# Reading an Antibody Interface on a Small Sulfur Carrier

## The starting design and how it sits

The target is the molybdopterin synthase sulfur carrier subunit from the Bacteroidota/Chlorobiota group, a small protein that delivers sulfur for building the molybdenum cofactor. Nothing here has been measured in the laboratory; structures and binding outcomes alike are computational predictions.

Target sequence: MMVTVRLPGSLRSFAGNKSECSMDGATVDEVLQNLTKQYAGLRFQLYAESGELRRFVNIFVNKDDIRGLHAGHTNVRTGDVISIIPSIAGG

The binder is an antibody Fv, a heavy-chain and a light-chain variable domain. Residues are numbered sequentially along each chain as shown.

Starting design: VH: EVQLVESGGGLVQPKGSLKLSCAASGFTFSSYIMNWVRQAPGKGLEWVARIDRKSKNYVTYYADSVKDRFTISRDDSQSMLYLQMNNLKTEDTAMYYCVRGYFFYWGQGTSVTVSS VL: DIQMTQSPASLSASVGETVTITCRASGNLDIAPAWFQQKQGKSPQLLVYNVNTLKDGVPSRFSGSGSGTQYSLKINSLQPEDFGSYYCQHLDDTSATFGGGTKLEIK

Co-folded model of the target and the binder:
Amino acid sequence: MMVTVRLPGSLRSFAGNKSECSMDGATVDEVLQNLTKQYAGLRFQLYAESGELRRFVNIFVNKDDIRGLHAGHTNVRTGDVISIIPSIAGG
Amino acid sequence: EVQLVESGGGLVQPKGSLKLSCAASGFTFSSYIMNWVRQAPGKGLEWVARIDRKSKNYVTYYADSVKDRFTISRDDSQSMLYLQMNNLKTEDTAMYYCVRGYFFYWGQGTSVTVSS
Amino acid sequence: DIQMTQSPASLSASVGETVTITCRASGNLDIAPAWFQQKQGKSPQLLVYNVNTLKDGVPSRFSGSGSGTQYSLKINSLQPEDFGSYYCQHLDDTSATFGGGTKLEIK
């Protein structure tokens, strides 16, 4: 499935200064894995050393926060939009 | 304090088998991806295998050099990582390191010698 | 699939000198490497990850830089405890690849 990944301004320098990327994958996890494979600098912006997604990184499929769905296992379809939205409040 | 303690190394003949263990403590083991890395005497580092967390269905990955001969596994209830090594070859002789996550923490290693 | 070519293979320098170790990746993708130090008889230890981020507790005389396929680890004002081997690394979700290593000897 080909989806659009929207990057916040704070992450664009790690992804060739792009605001959006087309990525392949069947799930949110697969899409993010393919994103970080292409832009390795995003790995530690999105993930902790454990491999878990950082708590301050929010992921939406279209309008829905994946935490209310199946988290990284959330299925995606061609034409879906994954938005990466960092939390503004640090604590 | 984070600790990774490998064991089970030793001398083994070619085509033999050996199972390595890594006892983890000081952190929530089940929350981390885990790896094995090896280093042949006088040589550089070679990544061997990775196993993901339960939330990723424990998916595993292997270096081509060990694929189909080695099996990585974990027991989250005992905080243990394992490496089953079958059909061993002399080129498998190395120090084997247990490595946590994206390589932030390494054990002390356990030595494996494959020789006739 | 990424190969990492590290240079030099060995290096001698005096205490107080500044040295630079380089790592070049095959292919055209940014690799955002890590750098590891291994002292004689010890396990490797992470120094730098994601190109230029120091792991907590690593002295500021270590620095990483680079982009694209070429990266460097710089050690300012060498100390006796910096003797050992250094490795660059690329990792992704399915694998990791280390450079061939650089042995740093203190004169």

In the modelled complex, the heavy-chain covers the target loop around Glu49, Ser50, Gly51 and Glu52. Its Arg100 forms a salt bridge with target Glu49, while Tyr102 and Phe104 lie against target Phe44 and Glu49. Farther out, heavy-chain Lys56 pairs with target Asp29. The light-chain leans on the neighbouring helical surface, where its Tyr49 and Asn50 rest on target Phe44 and its Asp93 forms a salt bridge with target Arg43.

This design is the first reference. Each trial is compared with the current reference, and a variant takes over that role only if it is predicted to bind better.

## The third loops of both chains

Trial 1. In the computational model, does light-chain Asp92Trp, in the third binding loop (CDR-L3), tighten or loosen the complex with the target?

Prediction: it loosens the complex by a wide margin, so the reference stays. Asp92 makes only slight contact with target Arg43, and the model finds no dependable placement for Trp92. A likely reason is that a bulky, uncharged ring replaces a small acid beside a basic residue.

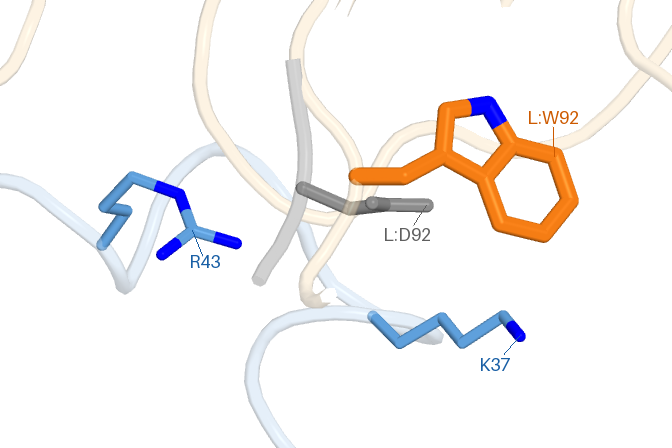
Light-chain Asp92Trp laid onto the earlier design's pose, with the old side chain gray, the new one orange, and target Lys37 and Arg43 blue. Here and below, any dashes link polar atoms that lie close in one sampled model; the text goes by what most predictions agree on, which may be fewer bonds.

Trial 2. Suppose heavy-chain Phe104Tyr, in CDR-H3, were introduced into the binder. What would happen to its binding?

Prediction: it would likely weaken greatly, and the reference is kept. Phe104 packs against target Phe44 and Glu49; with Tyr104 the model no longer gives a trustworthy pose. The two side chains differ only by a hydroxyl, so the added polarity may be unwelcome against Phe44.

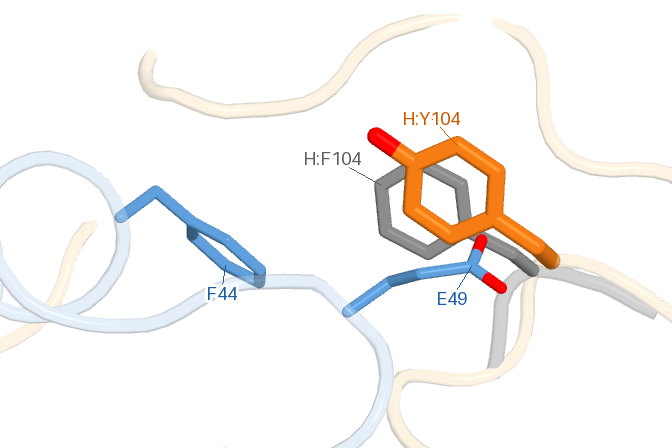
Heavy-chain Phe104Tyr laid onto the earlier design's pose, near target Phe44 and Glu49.

## The light-chain first loop and the heavy-chain second and first loops

Trial 3. Following light-chain Asp30Gln, in CDR-L1, how does the binder compare with the reference in its binding to the target?

Prediction: it binds far worse than the reference, which remains in place. Asp30 only grazes target Gln38 and Ala40, and the position of Gln30 cannot be modelled with confidence. Contacts this sparse do not explain so large a predicted loss.

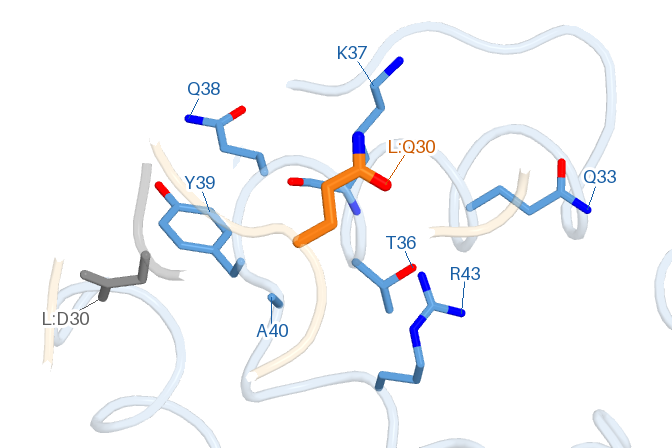
Light-chain Asp30Gln laid onto the earlier design's pose, with target Gln33, Thr36, Lys37, Gln38, Tyr39, Ala40 and Arg43.

Trial 4. In the computational model, does heavy-chain Lys56Trp, in CDR-H2, tighten or loosen the complex?

Prediction: it loosens the complex severely, and the replacement is dropped. Lys56 packs against target Asp29 and forms a salt bridge with it. Trp56 has no reliable modelled position, and it carries no positive charge to answer the acid, which probably contributes to the loss.

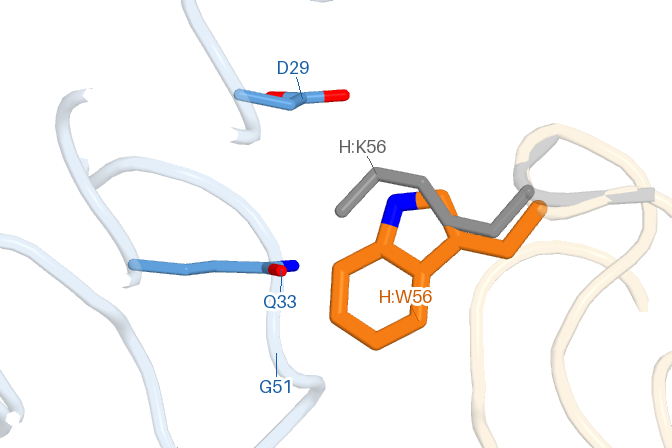
Heavy-chain Lys56Trp, with target Asp29, Gln33 and Gly51.

Trial 5. Suppose heavy-chain Tyr32Leu, in CDR-H1, were introduced. What would happen to binding?

Prediction: it would probably weaken by a large amount, so the reference does not change. Tyr32 lies against target Glu49 and Ser50, whereas the model is unsure where Leu32 goes. Leucine is greasy but has no flat aromatic ring, and that missing ring may be what costs the contact.

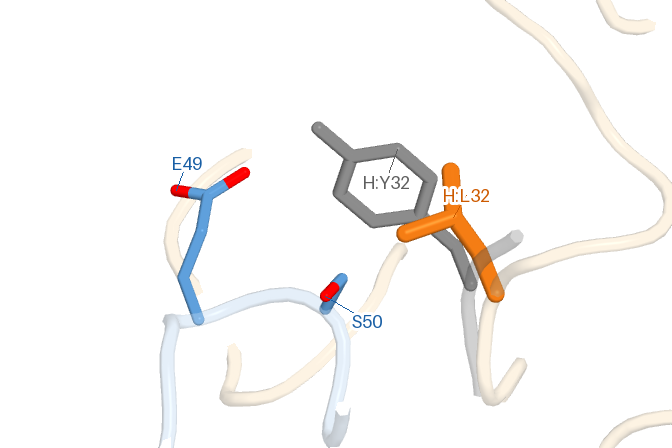
Heavy-chain Tyr32Leu laid onto the earlier design's pose, beside target Glu49 and Ser50.

## The heavy-chain third loop

Trial 6. Following heavy-chain Phe104Ile, how does the binder compare with the reference?

Prediction: it binds far worse, and Phe104 is retained. The starting phenylalanine packs on target Phe44 and Glu49; the isoleucine variant yields no pose worth relying on. Isoleucine is hydrophobic too, so greasiness alone seems insufficient here, and the aromatic ring appears to matter.

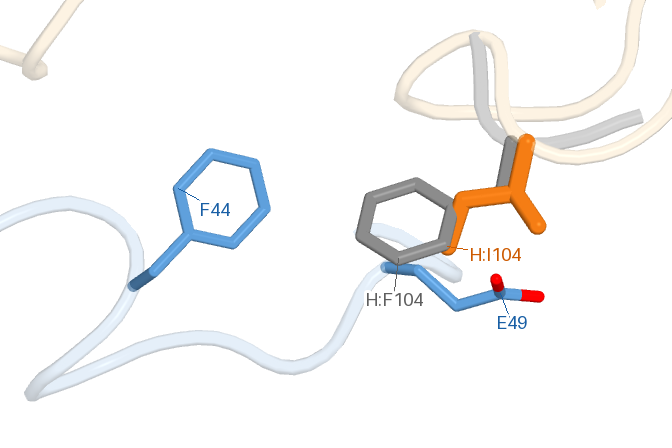
Heavy-chain Phe104Ile laid onto the earlier design's pose, with target Phe44 and Glu49.

Trial 7. In the computational model, does heavy-chain Tyr102Pro tighten or loosen the complex?

Prediction: it loosens the complex drastically, and the reference stands. Tyr102 touches target Arg43, Phe44, Glu49 and Gly51, with a hydrogen bond to Arg43 and a backbone-to-backbone hydrogen bond with Glu49. No confident arrangement emerges for Pro102. Proline is smaller and has neither ring nor hydroxyl, so it plausibly cannot fill tyrosine's role.

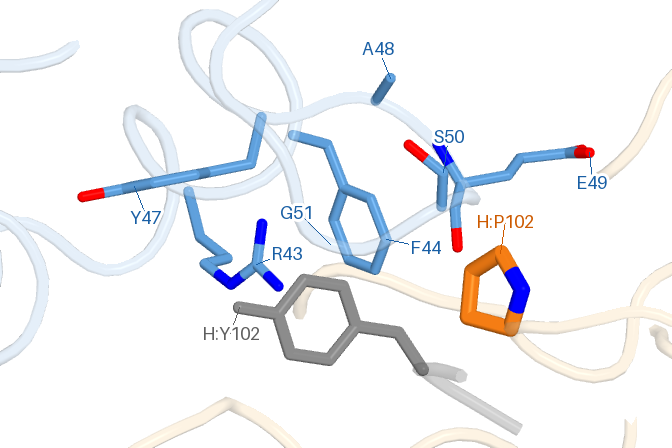
Heavy-chain Tyr102Pro, with target Arg43, Phe44, Tyr47, Ala48, Glu49, Ser50 and Gly51.

## The light-chain loops

Trial 8. Suppose two light-chain replacements, Leu29Glu in CDR-L1 and Asp93Glu in CDR-L3, were introduced together. What would happen to binding?

Prediction: it would likely improve, and the double variant becomes the new reference. The listed contacts hardly show why. Leu29 lightly touches target Lys37 and Gln38, while Glu29 lightly touches only Lys37. At position 93, both acids pack on target Gln33 and form a salt bridge with target Arg43. The new negative charge near Lys37 may help, but the pair was tried only together, so neither replacement can be credited alone.

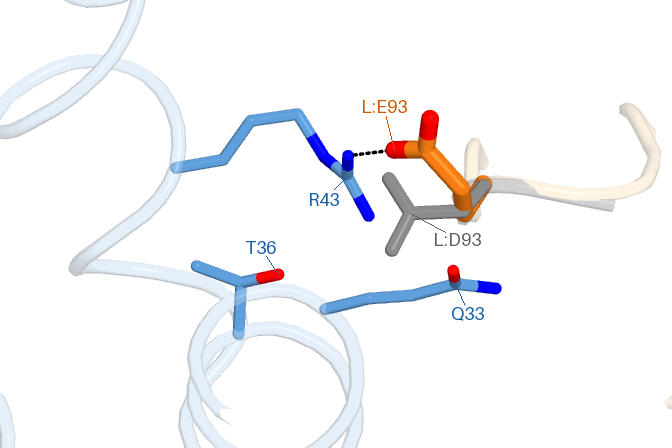
Light-chain Asp93Glu, with target Gln33, Thr36 and Arg43.

Trial 9. Following light-chain Asn50Asp, in CDR-L2, how does the binder compare with the reference?

Prediction: it binds worse than the reference, so Asn50 stays. Asn50 packs on target Phe44; Asp50 has only loose contact with Phe44, Gly41 and Gln45. The two side chains are nearly the same size, which points to the added negative charge as a poorer partner for an aromatic surface.

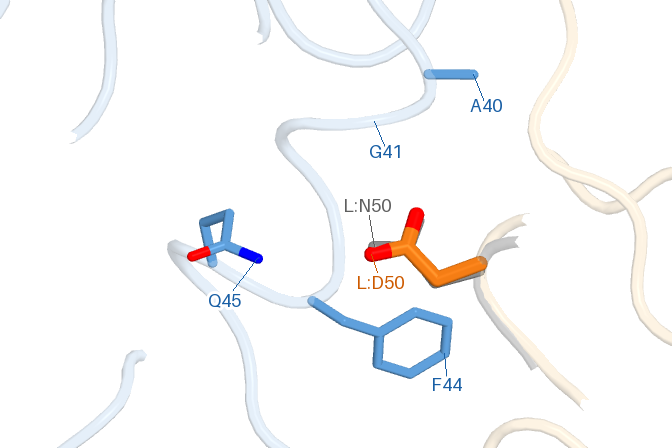
Light-chain Asn50Asp, with target Ala40, Gly41, Phe44 and Gln45.

## The heavy-chain first loop

Trial 10. In the computational model, does heavy-chain Tyr32Phe tighten or loosen the complex?

Prediction: neither; the modelled binding is about the same, and the reference is left as it is. Tyr32 and Phe32 both pack on target Glu49 and Ser50. The aromatic ring is kept and only the hydroxyl goes, so that hydroxyl seems to add little.

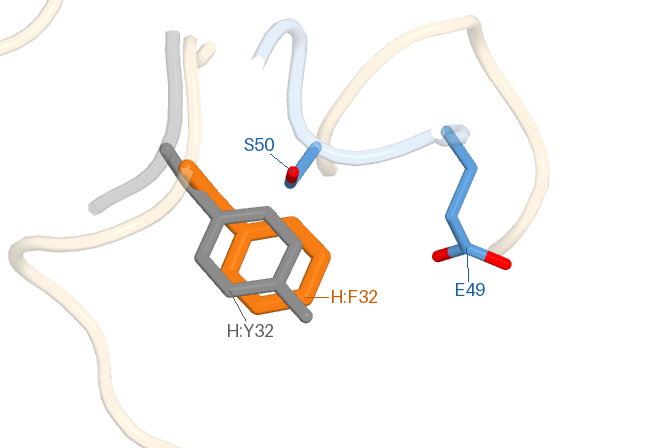
Heavy-chain Tyr32Phe, with target Glu49 and Ser50.

Trial 11. Suppose heavy-chain Tyr32Val were introduced. What would happen to binding?

Prediction: it would probably weaken, and Tyr32 is kept. The tyrosine packs on both target Glu49 and Ser50, but Val32 reaches only Ser50. Valine is smaller and lacks a ring, which fits the lost contact with Glu49.

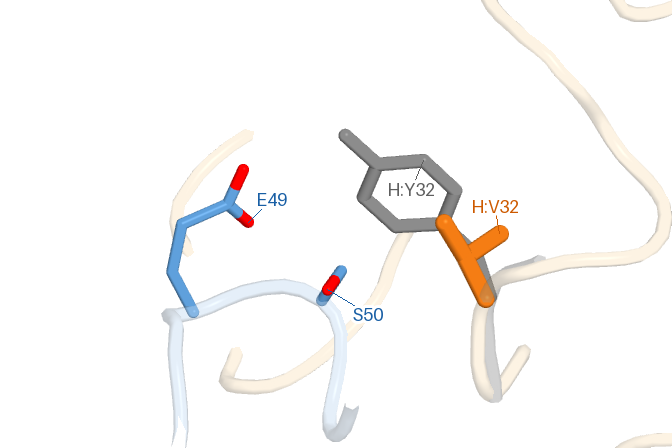
Heavy-chain Tyr32Val, with target Glu49 and Ser50.

Trial 12. Following heavy-chain Ile33Phe in CDR-H1 together with Phe104Tyr in CDR-H3, how does the binder compare with the reference?

Prediction: it binds far worse, and both replacements are discarded. Ile33 forms a backbone-to-backbone hydrogen bond with target Ser50, and Phe104 packs on target Phe44 and Glu49. Neither new residue can be placed confidently. Phe104Tyr alone is already predicted to be very damaging in the starting design, so it may account for much of this loss; the effect of Ile33Phe remains unknown.

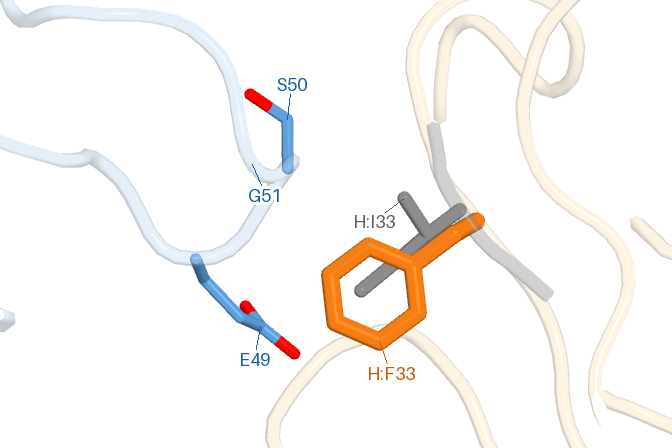
Heavy-chain Ile33Phe, with target Glu49, Ser50 and Gly51.

## The light-chain framework and its neighbouring loops

Trial 13. In the computational model, does light-chain Tyr49Ser, a framework replacement beside CDR-L2, tighten or loosen the complex?

Prediction: it loosens the complex, and the reference is unchanged. Tyr49 packs on target Phe44, while Ser49 keeps no lasting contact with the target. Serine is probably too small to replace the ring against Phe44.

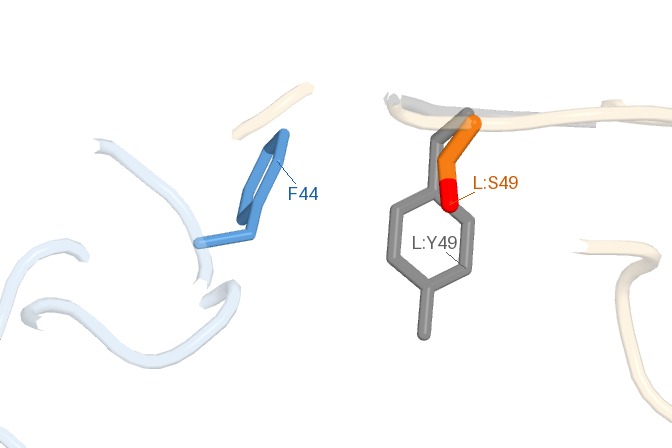
Light-chain Tyr49Ser, with target Phe44.

Trial 14. Suppose light-chain Asp30Tyr, in CDR-L1, were introduced. What would happen to binding?

Prediction: it would likely improve, and this variant becomes the reference. Asp30 merely brushes target Ala40. Tyr30 packs on target Gly16 and Tyr39, and its backbone forms a hydrogen bond with the backbone of Ala40. The larger aromatic side chain offers more surface for packing, a reasonable source of the gain.

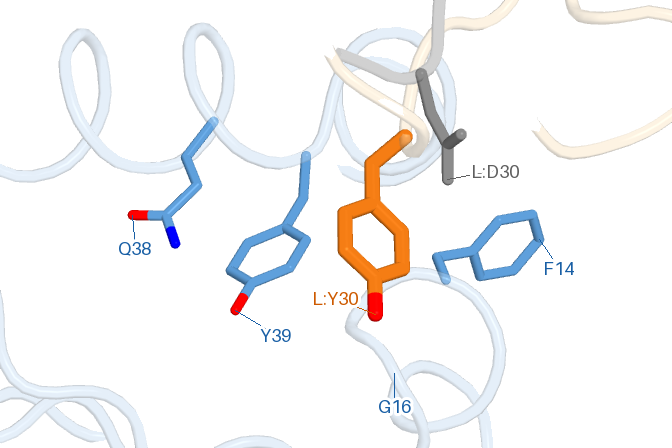
Light-chain Asp30Tyr, with target Phe14, Gly16, Gln38 and Tyr39.

Trial 15. Following light-chain Leu91Asp, in CDR-L3, how does the binder compare with the reference?

Prediction: it binds better than the reference and replaces it. Both residues pack on target Arg43 and hydrogen-bond to it through their own backbone, but Asp91 adds a salt bridge. Pairing an acid with this basic residue is the likeliest reason for the gain. Nearby, light-chain Glu93 now packs on target Thr36 and Lys37, and Thr94 gains a hydrogen bond to Lys37, while heavy-chain Tyr102 no longer packs on Gly51.

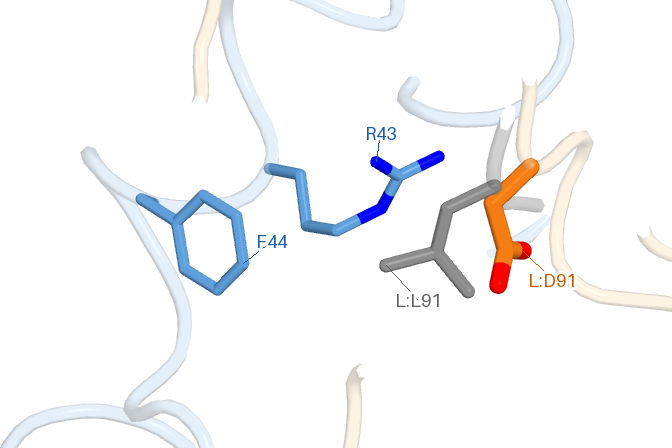
Light-chain Leu91Asp, with target Arg43 and Phe44.

Trial 16. In the computational model, does light-chain Tyr30Asp, which restores the starting residue, tighten or loosen the complex?

Prediction: it loosens the complex, so Tyr30 remains. The packing on target Gly16 and Tyr39 and the backbone hydrogen bond with Ala40 give way to slight contacts with Phe14, Gln38, Tyr39, Ala40 and Gly41. Two links to target Lys37 also vanish: the salt bridge from light-chain Asp92 and the hydrogen bond from Thr94. Aspartate's smaller side chain plausibly offers less to pack with.

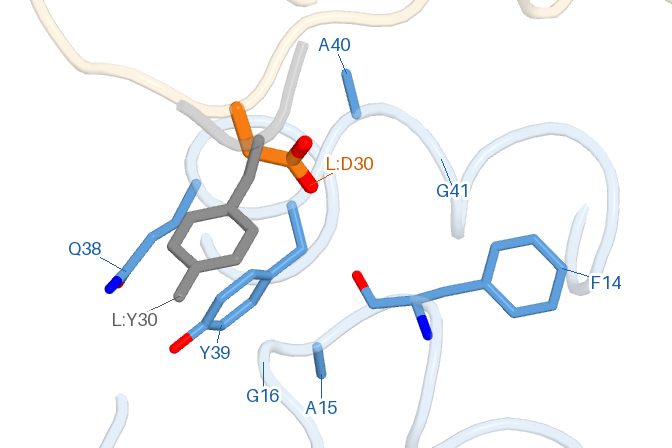
Light-chain Tyr30Asp, with target Phe14, Ala15, Gly16, Gln38, Tyr39, Ala40 and Gly41.

## The final complex and what this target wants

The best design overall is the one reached in trial 15. It carries light-chain Leu29Glu, Asp30Tyr, Leu91Asp and Asp93Glu, and is predicted to bind far better than the starting design.

Final design: VH: EVQLVESGGGLVQPKGSLKLSCAASGFTFSSYIMNWVRQAPGKGLEWVARIDRKSKNYVTYYADSVKDRFTISRDDSQSMLYLQMNNLKTEDTAMYYCVRGYFFYWGQGTSVTVSS VL: DIQMTQSPASLSASVGETVTITCRASGNEYIAPAWFQQKQGKSPQLLVYNVNTLKDGVPSRFSGSGSGTQYSLKINSLQPEDFGSYYCQHDDETSATFGGGTKLEIK

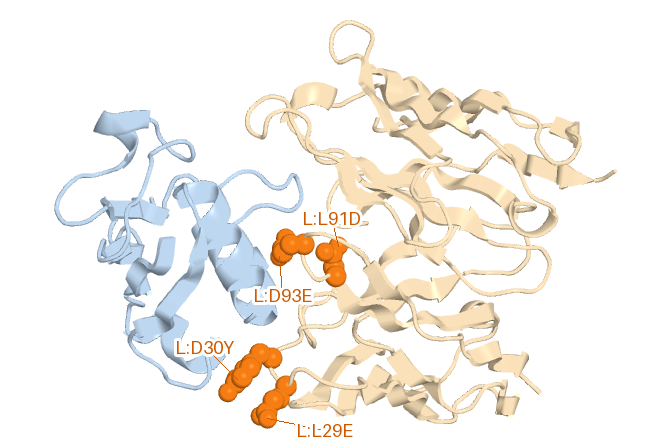
The whole final complex, target pale blue and binder pale orange, with the side chains that differ from the start as orange spheres.

On the heavy-chain side, the predictions favor aromatic residues around target Phe44 and Glu49. Position 104 wants phenylalanine itself: isoleucine and tyrosine both fare far worse. Position 32 accepts tyrosine or phenylalanine, but not leucine or valine. Tyr102 is best kept rather than exchanged for proline, and Lys56 is preferred over tryptophan near target Asp29.

On the light-chain side, the predictions favor acids facing the target's basic Arg43 and Lys37. Asp91 has the clearest support. Asp92 outperforms tryptophan and reaches Lys37 in the final model. Glu93 bonds with Arg43 and Thr36, although its benefit cannot be separated from that of Glu29. Acids do not suit every position, however: next to target Phe44, Asn50 is preferred over aspartate, and Tyr49 over serine. At position 30, tyrosine is favored over aspartate in both directions of exchange, while glutamine does very poorly for reasons the contacts leave open.

The pattern to carry away is to match acids to Arg43 and Lys37, keep aromatic rings around Phe44 and Glu49, and avoid trading either for side chains that lack the needed charge or ring.